Designing an antibody Fv against a bacterial metallothionein

The target was a prokaryotic metallothionein from bacteria, with this sequence: MPQCDQCGNDYANLMTIEKNGQRYGFDCFECAIEKMAPRCAVCSTRVIGHGMETDDAIYCCDHCARRAGADARA

The starting Fv, numbered sequentially along each chain, was: VH: QVQLVESGAEVKKPGSSVKVSCKASGGLSNIPLVSWVRQAPGQGPEWMGGISVDLRKPKYAPKFQGRVTITADDFAGTVYMELSSLRSEDTAMYYCAKLGYLGDSLVLDVWGKGTTVTVSS VL: QSVLTQPPSVSAAPGQKVTISCSGSSSNIGAYPVSWYQQLPGTAPKLLIYDNNKRLSGIPDRFSGSKSGTSATLGITGLQTGDEADYYCGTEEENIRFTVVFGGGTKLTVL

All structures and effects on binding were computed by a predictive model, and none was measured.

Trial 1 combined heavy-chain Pro32Ser with light-chain Arg97Leu and Phe98Arg, and was predicted to leave binding about the same. Leu97 gave up the arginine's salt bridges to target Asp55 and Asp56, while Arg98 traded broad aromatic packing for contact with Asp56 alone. New hydrogen bonds, including one from Ser32 to the backbone of target Arg39, may have compensated. The starting design remained the best design so far.

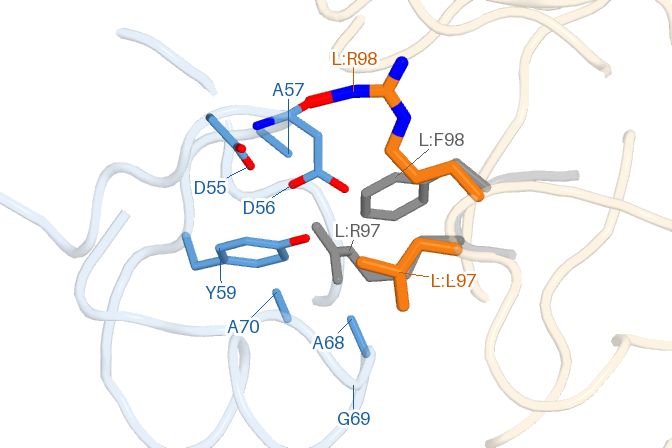
Light-chain Arg97Leu and Phe98Arg near target Asp55, Asp56, Tyr59 and Gly69, with old side chains gray, new ones orange and target residues blue. Dashes in these pictures mark polar contacts in a single prediction; a bond that most other predictions lack is treated as absent in the text.

In trial 2, heavy-chain Asn30Gly, Arg56Gln and Tyr101Phe brought no real predicted change and were not kept. Gly30 lost the hydrogen bond to target Arg39, but Gln56 still lay against target Asn20. Phe101 held on to target Val42, though not Ala68, suggesting that the ring mattered more than its hydroxyl.

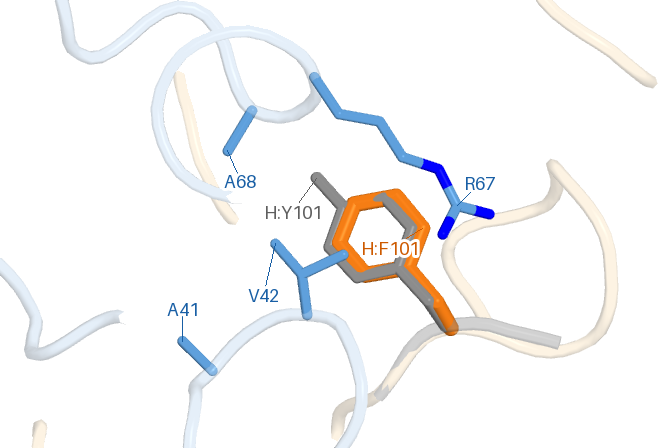
Heavy-chain Tyr101Phe beside target Val42 and Ala68.

Light-chain Arg97Asn and Phe98Tyr, in trial 3, gave a large predicted loss. Arg97 had paired with target Asp55 and Asp56, and Phe98 had nestled among target Ala41, Ala57, Tyr59 and Ala68. Short, neutral asparagine cannot form salt bridges, but the model placed this variant too uncertainly to show which swap was responsible.

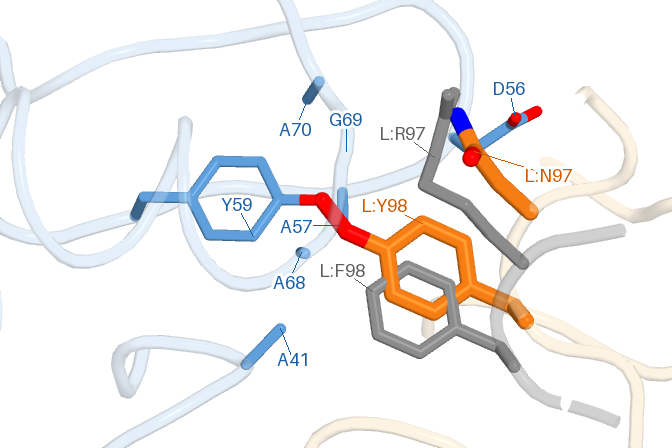
Light-chain Phe98Tyr and Arg97Asn near target Ala41, Asp56, Tyr59 and Ala68.

Trial 4 introduced heavy-chain Asn30Ser, Leu55Ile and Lys59Ile, which were predicted to impair binding. No reliable arrangement emerged. Lys59Ile removed the charge that had paired with target Asp56, and isoleucine, branched close to the backbone, may have fitted less well than Leu55 along target Glu53, Ala57 and Ile58.

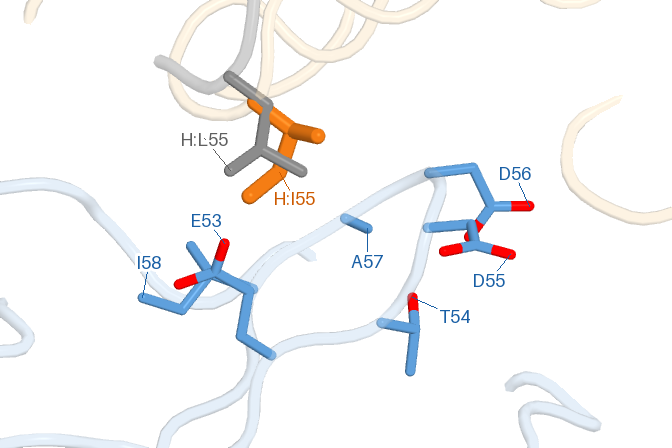
Heavy-chain Leu55Ile beside target Glu53, Asp56, Ala57 and Ile58.

Heavy-chain Leu33Val and Gly103Glu with light-chain Arg97Glu made up trial 5, and were predicted to impair binding severely. Leu33 had only grazed target Ala41, whereas the backbone of Gly103 had hydrogen-bonded to target Arg67. Glu97 reversed a charge facing target Asp55 and Asp56, so repulsion was plausible, though the complex was too uncertain to confirm it.

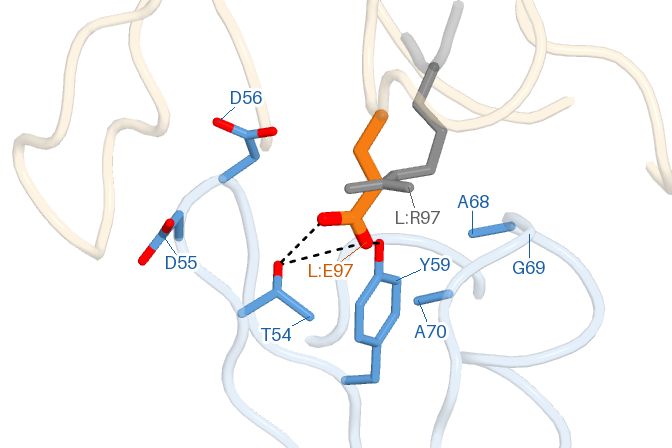
Light-chain Arg97Glu near target Asp55, Asp56 and Gly69.

For trial 6, heavy-chain Ser29Tyr, Leu33Gly and Ser52Lys produced a large predicted loss, with no dependable structure. Ser29 had rested on target Lys35, and Ser52 had just brushed target Asp56 and Ala57. The longer side chains may have been hard to accommodate, or Gly33 may have loosened its loop.

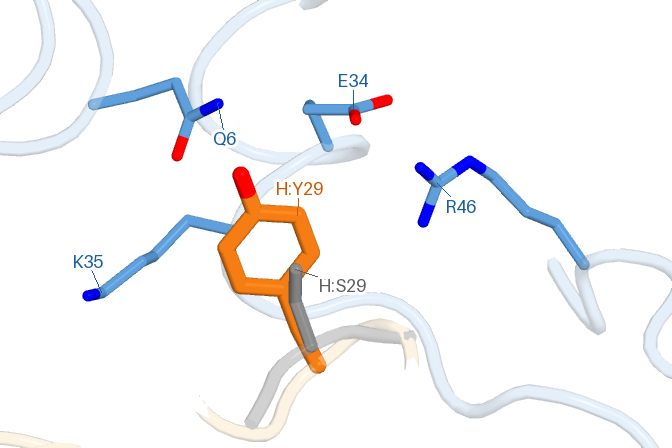
Heavy-chain Ser29Tyr, overlaid on the earlier design's pose, near target Glu34, Lys35 and Arg46.

Trial 7 joined heavy-chain Ser52Asn and Tyr101Phe to light-chain Arg97Val. Predicted binding hardly moved, and the swaps were dropped. Val97 only packed against target Asp56, but Asn52 hydrogen-bonded to that residue's backbone and heavy-chain Lys57 gained a salt bridge to target Asp55. Phe101 again kept target Val42. As in trial 1, new contacts may have offset the missing Arg97.

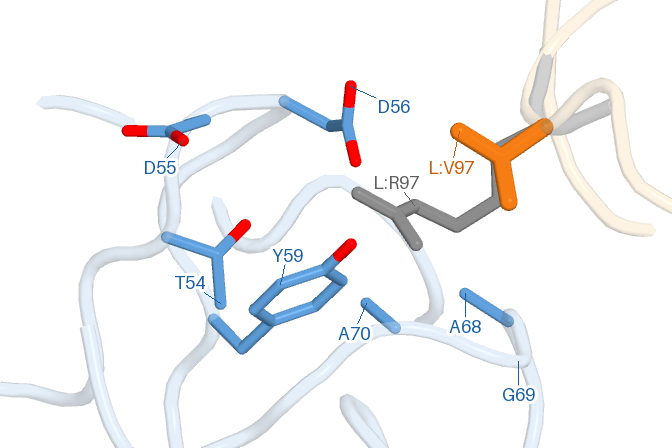
Light-chain Arg97Val near target Asp55, Asp56 and Gly69.

Heavy-chain Leu55Met and Arg56Asn, in trial 8, were predicted to make little difference and were set aside. Met55 retained target Ala57 and Ile58 while losing Glu53 and Asp56, and Asn56 no longer reached target Asn20. The nonpolar packing therefore seemed the more important part of these contacts.

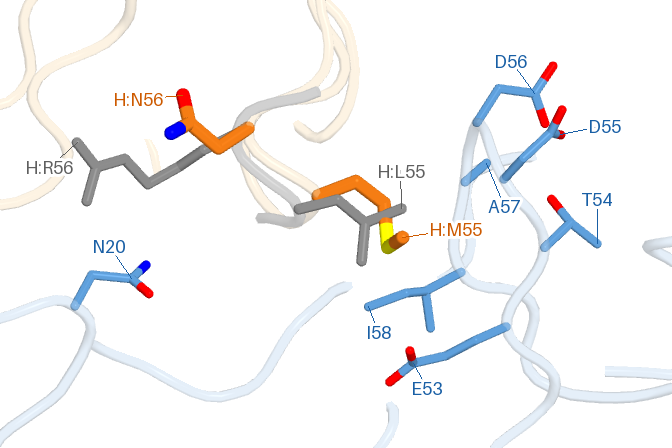
Heavy-chain Leu55Met and Arg56Asn near target Asn20, Glu53, Ala57 and Ile58.

In trial 9, heavy-chain Ser29Glu, Pro32Tyr and Tyr101Phe led to a predicted loss and an unresolved interface. Phe101 had twice been tolerated, so suspicion fell on the other swaps, which put larger side chains where Ser29 had met target Lys35 and Pro32 had met target Ala41.

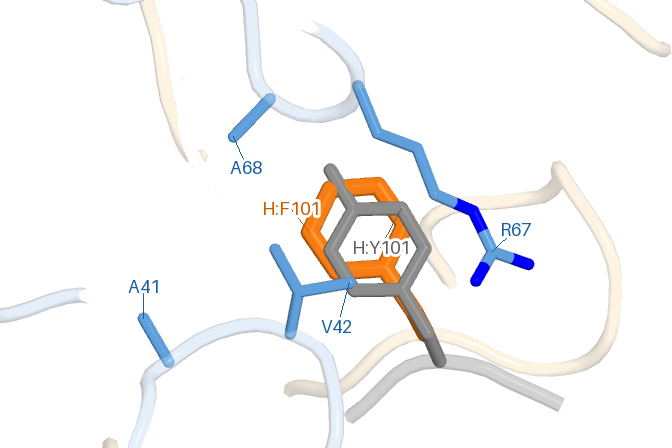
Heavy-chain Tyr101Phe near target Ala41, Val42 and Ala68.

Trial 10 paired heavy-chain Lys59Gln with Tyr101Leu and was predicted to impair binding greatly. It removed both the charge facing target Asp56 and the ring on target Val42 and Ala68. No trustworthy structure separated their effects, although the Lys59 salt bridge had also vanished in trial 1 without a net cost.

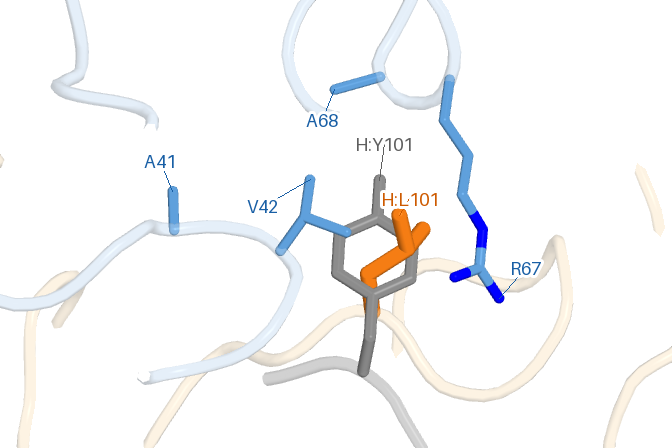
Heavy-chain Tyr101Leu beside target Val42 and Ala68.

With heavy-chain Asn30Tyr and Ser52Met, trial 11 left predicted binding essentially unchanged. Tyr30 packed against target Arg39 and hydrogen-bonded to Glu34 instead, while Met52 reached target Ala57 and Ile58. These contacts did not explain the lack of a gain, but they suggested room at position 52. The starting design was still the best design so far.

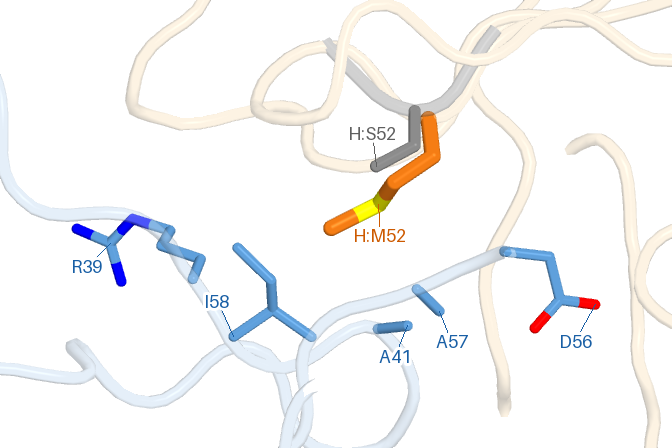
Heavy-chain Ser52Met near target Asp56, Ala57 and Ile58.

Trial 12 made the heavy-chain swaps Asp54Trp and Arg56Asn, which were predicted to improve binding. Asp54 had touched target Pro38 and hydrogen-bonded to the backbone of Arg39. Trp54 spread across target Lys19, Pro38 and Ile58, hydrogen-bonding to Glu53 and, through its own backbone, to Lys19. Its broad ring probably suited these largely nonpolar surfaces. Asn56 scarcely met target Asn20 and had brought no gain in trial 8, so tryptophan was the likelier cause, though it was never tested alone. Both swaps were carried forward into the new best design so far.

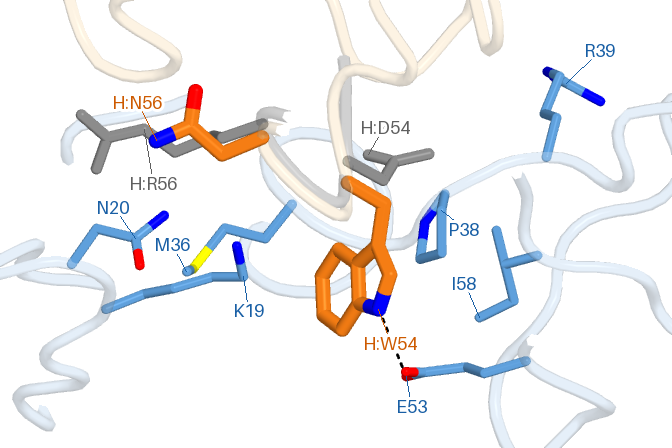
Heavy-chain Asp54Trp and Arg56Asn near target Lys19, Asn20, Pro38, Glu53 and Ile58.

Heavy-chain Ser52Arg and Lys57His, in trial 13, caused a large predicted loss. Ser52 and Lys57 had only skimmed target Asp55, Asp56 and Ala57, and the variant could not be placed reliably, so contacts explained little. With trial 6, the result hinted that position 52 disfavored a long, positive side chain despite the nearby aspartates.

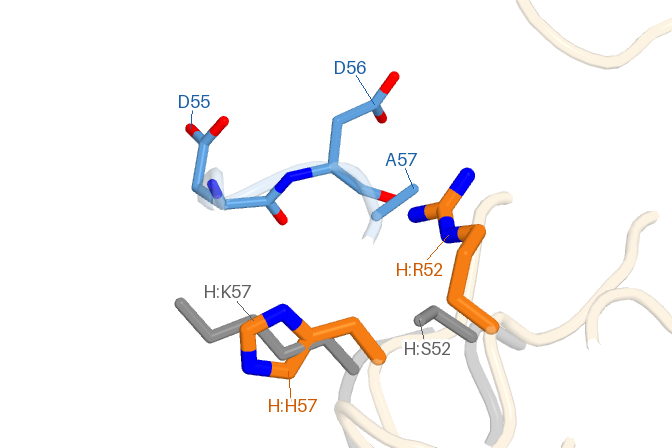
Heavy-chain Ser52Arg and Lys57His near target Asp55, Asp56 and Ala57.

Trial 14 combined heavy-chain Ser29Ile and Leu55Tyr with light-chain Phe98Pro, for a steep predicted loss and no convincing complex. Ser29 had hydrogen-bonded to the backbone of target Glu34, which an isoleucine side chain cannot do. Tyr55 added bulk beside target Glu53 and Ala57, and Pro98 removed the aromatic ring from target Ala41 and Tyr59. Any of these could have contributed.

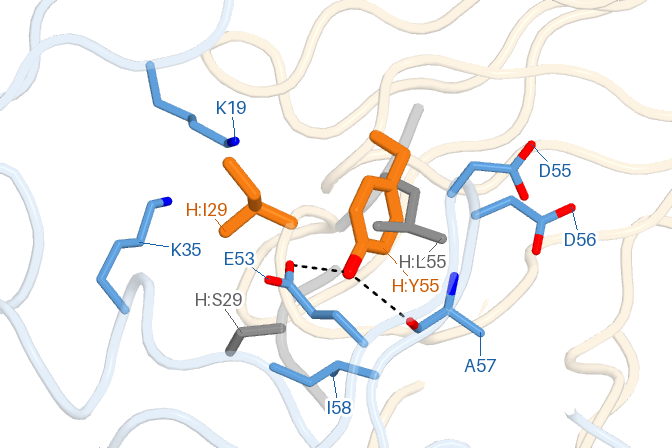
Heavy-chain Leu55Tyr and Ser29Ile near target Lys35, Glu53, Ala57 and Ile58.

In trial 15, heavy-chain Asn30Gln and Ser52Tyr with light-chain Phe98Tyr gave a large predicted gain. Asn30 had hydrogen-bonded to target Arg39 and Arg46, whereas Gln30 bridged Glu34 and Arg39. Where serine had made little contact, Tyr52 packed against target Ala41, Ala57 and Ile58 and hydrogen-bonded to the backbone of Arg39. It thus combined packing, as Met52 had offered, with a polar anchor.

Tyr98 kept most of the phenylalanine's packing and added a hydrogen bond to target Tyr59. Its presence here suggested that the loss in trial 3 came from Asn97 or the different context. No single swap could be credited, and all three joined the best design so far.

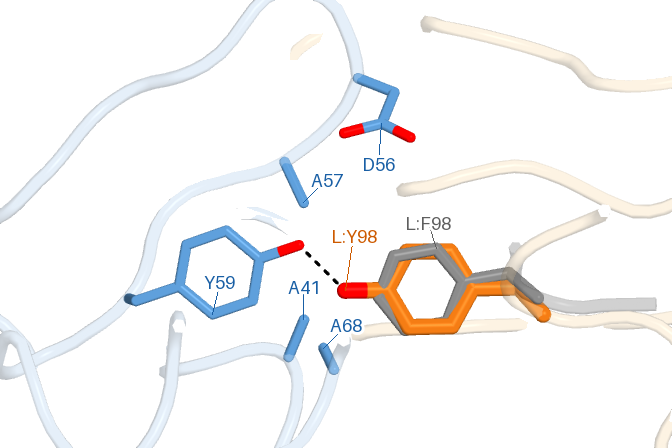
Light-chain Phe98Tyr among target Ala41, Ala57, Tyr59 and Ala68.

Heavy-chain Leu55Ile and Tyr101Arg, in trial 16, were predicted to impair binding and were not kept. Ile55 retained target Ile58 and touched Asp56, but lost Glu53 and Ala57. Arg101 still packed against target Val42 yet brought its charge close to Arg67, where repulsion was likely. Heavy-chain Gln30 also lost its hydrogen bonds.

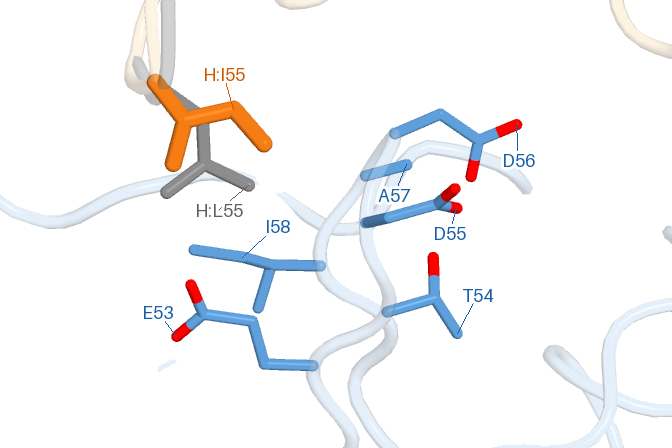
Heavy-chain Leu55Ile beside target Glu53, Asp56, Ala57 and Ile58.

The best design overall came from trial 15, carrying heavy-chain Asn30Gln, Ser52Tyr, Asp54Trp and Arg56Asn with light-chain Phe98Tyr. It showed a large predicted gain over the start, with a moderately confident interface. Its sequence was: VH: QVQLVESGAEVKKPGSSVKVSCKASGGLSQIPLVSWVRQAPGQGPEWMGGIYVWLNKPKYAPKFQGRVTITADDFAGTVYMELSSLRSEDTAMYYCAKLGYLGDSLVLDVWGKGTTVTVSS VL: QSVLTQPPSVSAAPGQKVTISCSGSSSNIGAYPVSWYQQLPGTAPKLLIYDNNKRLSGIPDRFSGSKSGTSATLGITGLQTGDEADYYCGTEEENIRYTVVFGGGTKLTVL

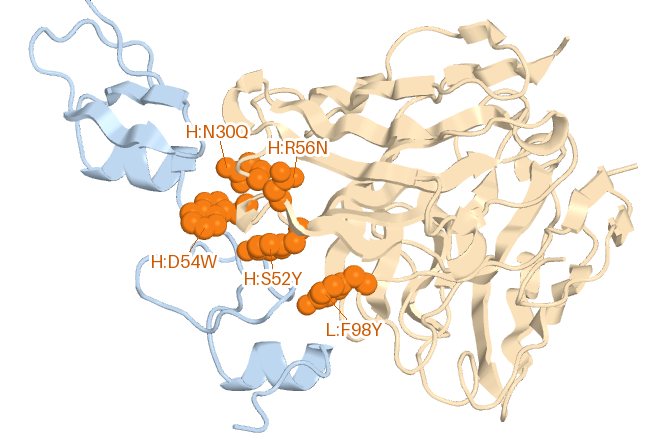
The final complex, with the target pale blue, the binder pale orange and side chains that differ from the start as orange spheres.

For this target, the predictions favored aromatic side chains that both packed and hydrogen-bonded: heavy-chain Tyr52 and Trp54 and light-chain Tyr98, spread over target Pro38, Ala41, Ala57, Ile58 and Tyr59. They also favored keeping leucine or methionine at heavy-chain 55 and an aromatic ring at heavy-chain 101, against target Val42. Heavy-chain 30 accepted several residues, with glutamine linking target Glu34 and Arg39.

Complementary charges surrounded this core. Light-chain Arg97 and heavy-chain Lys59 faced the target's Asp55 and Asp56 patch, heavy-chain Asp104 met target Arg67, and heavy-chain Asp74 met target Lys19, although the bridges from Arg97 and Lys59 could be lost when other contacts formed.

The predictions argued against like charges at light-chain 97 or heavy-chain 101, lysine or arginine at heavy-chain 52, isoleucine or tyrosine at heavy-chain 55, and anything larger than serine at heavy-chain 29. Every trial combined swaps, so each of these preferences remained an inference.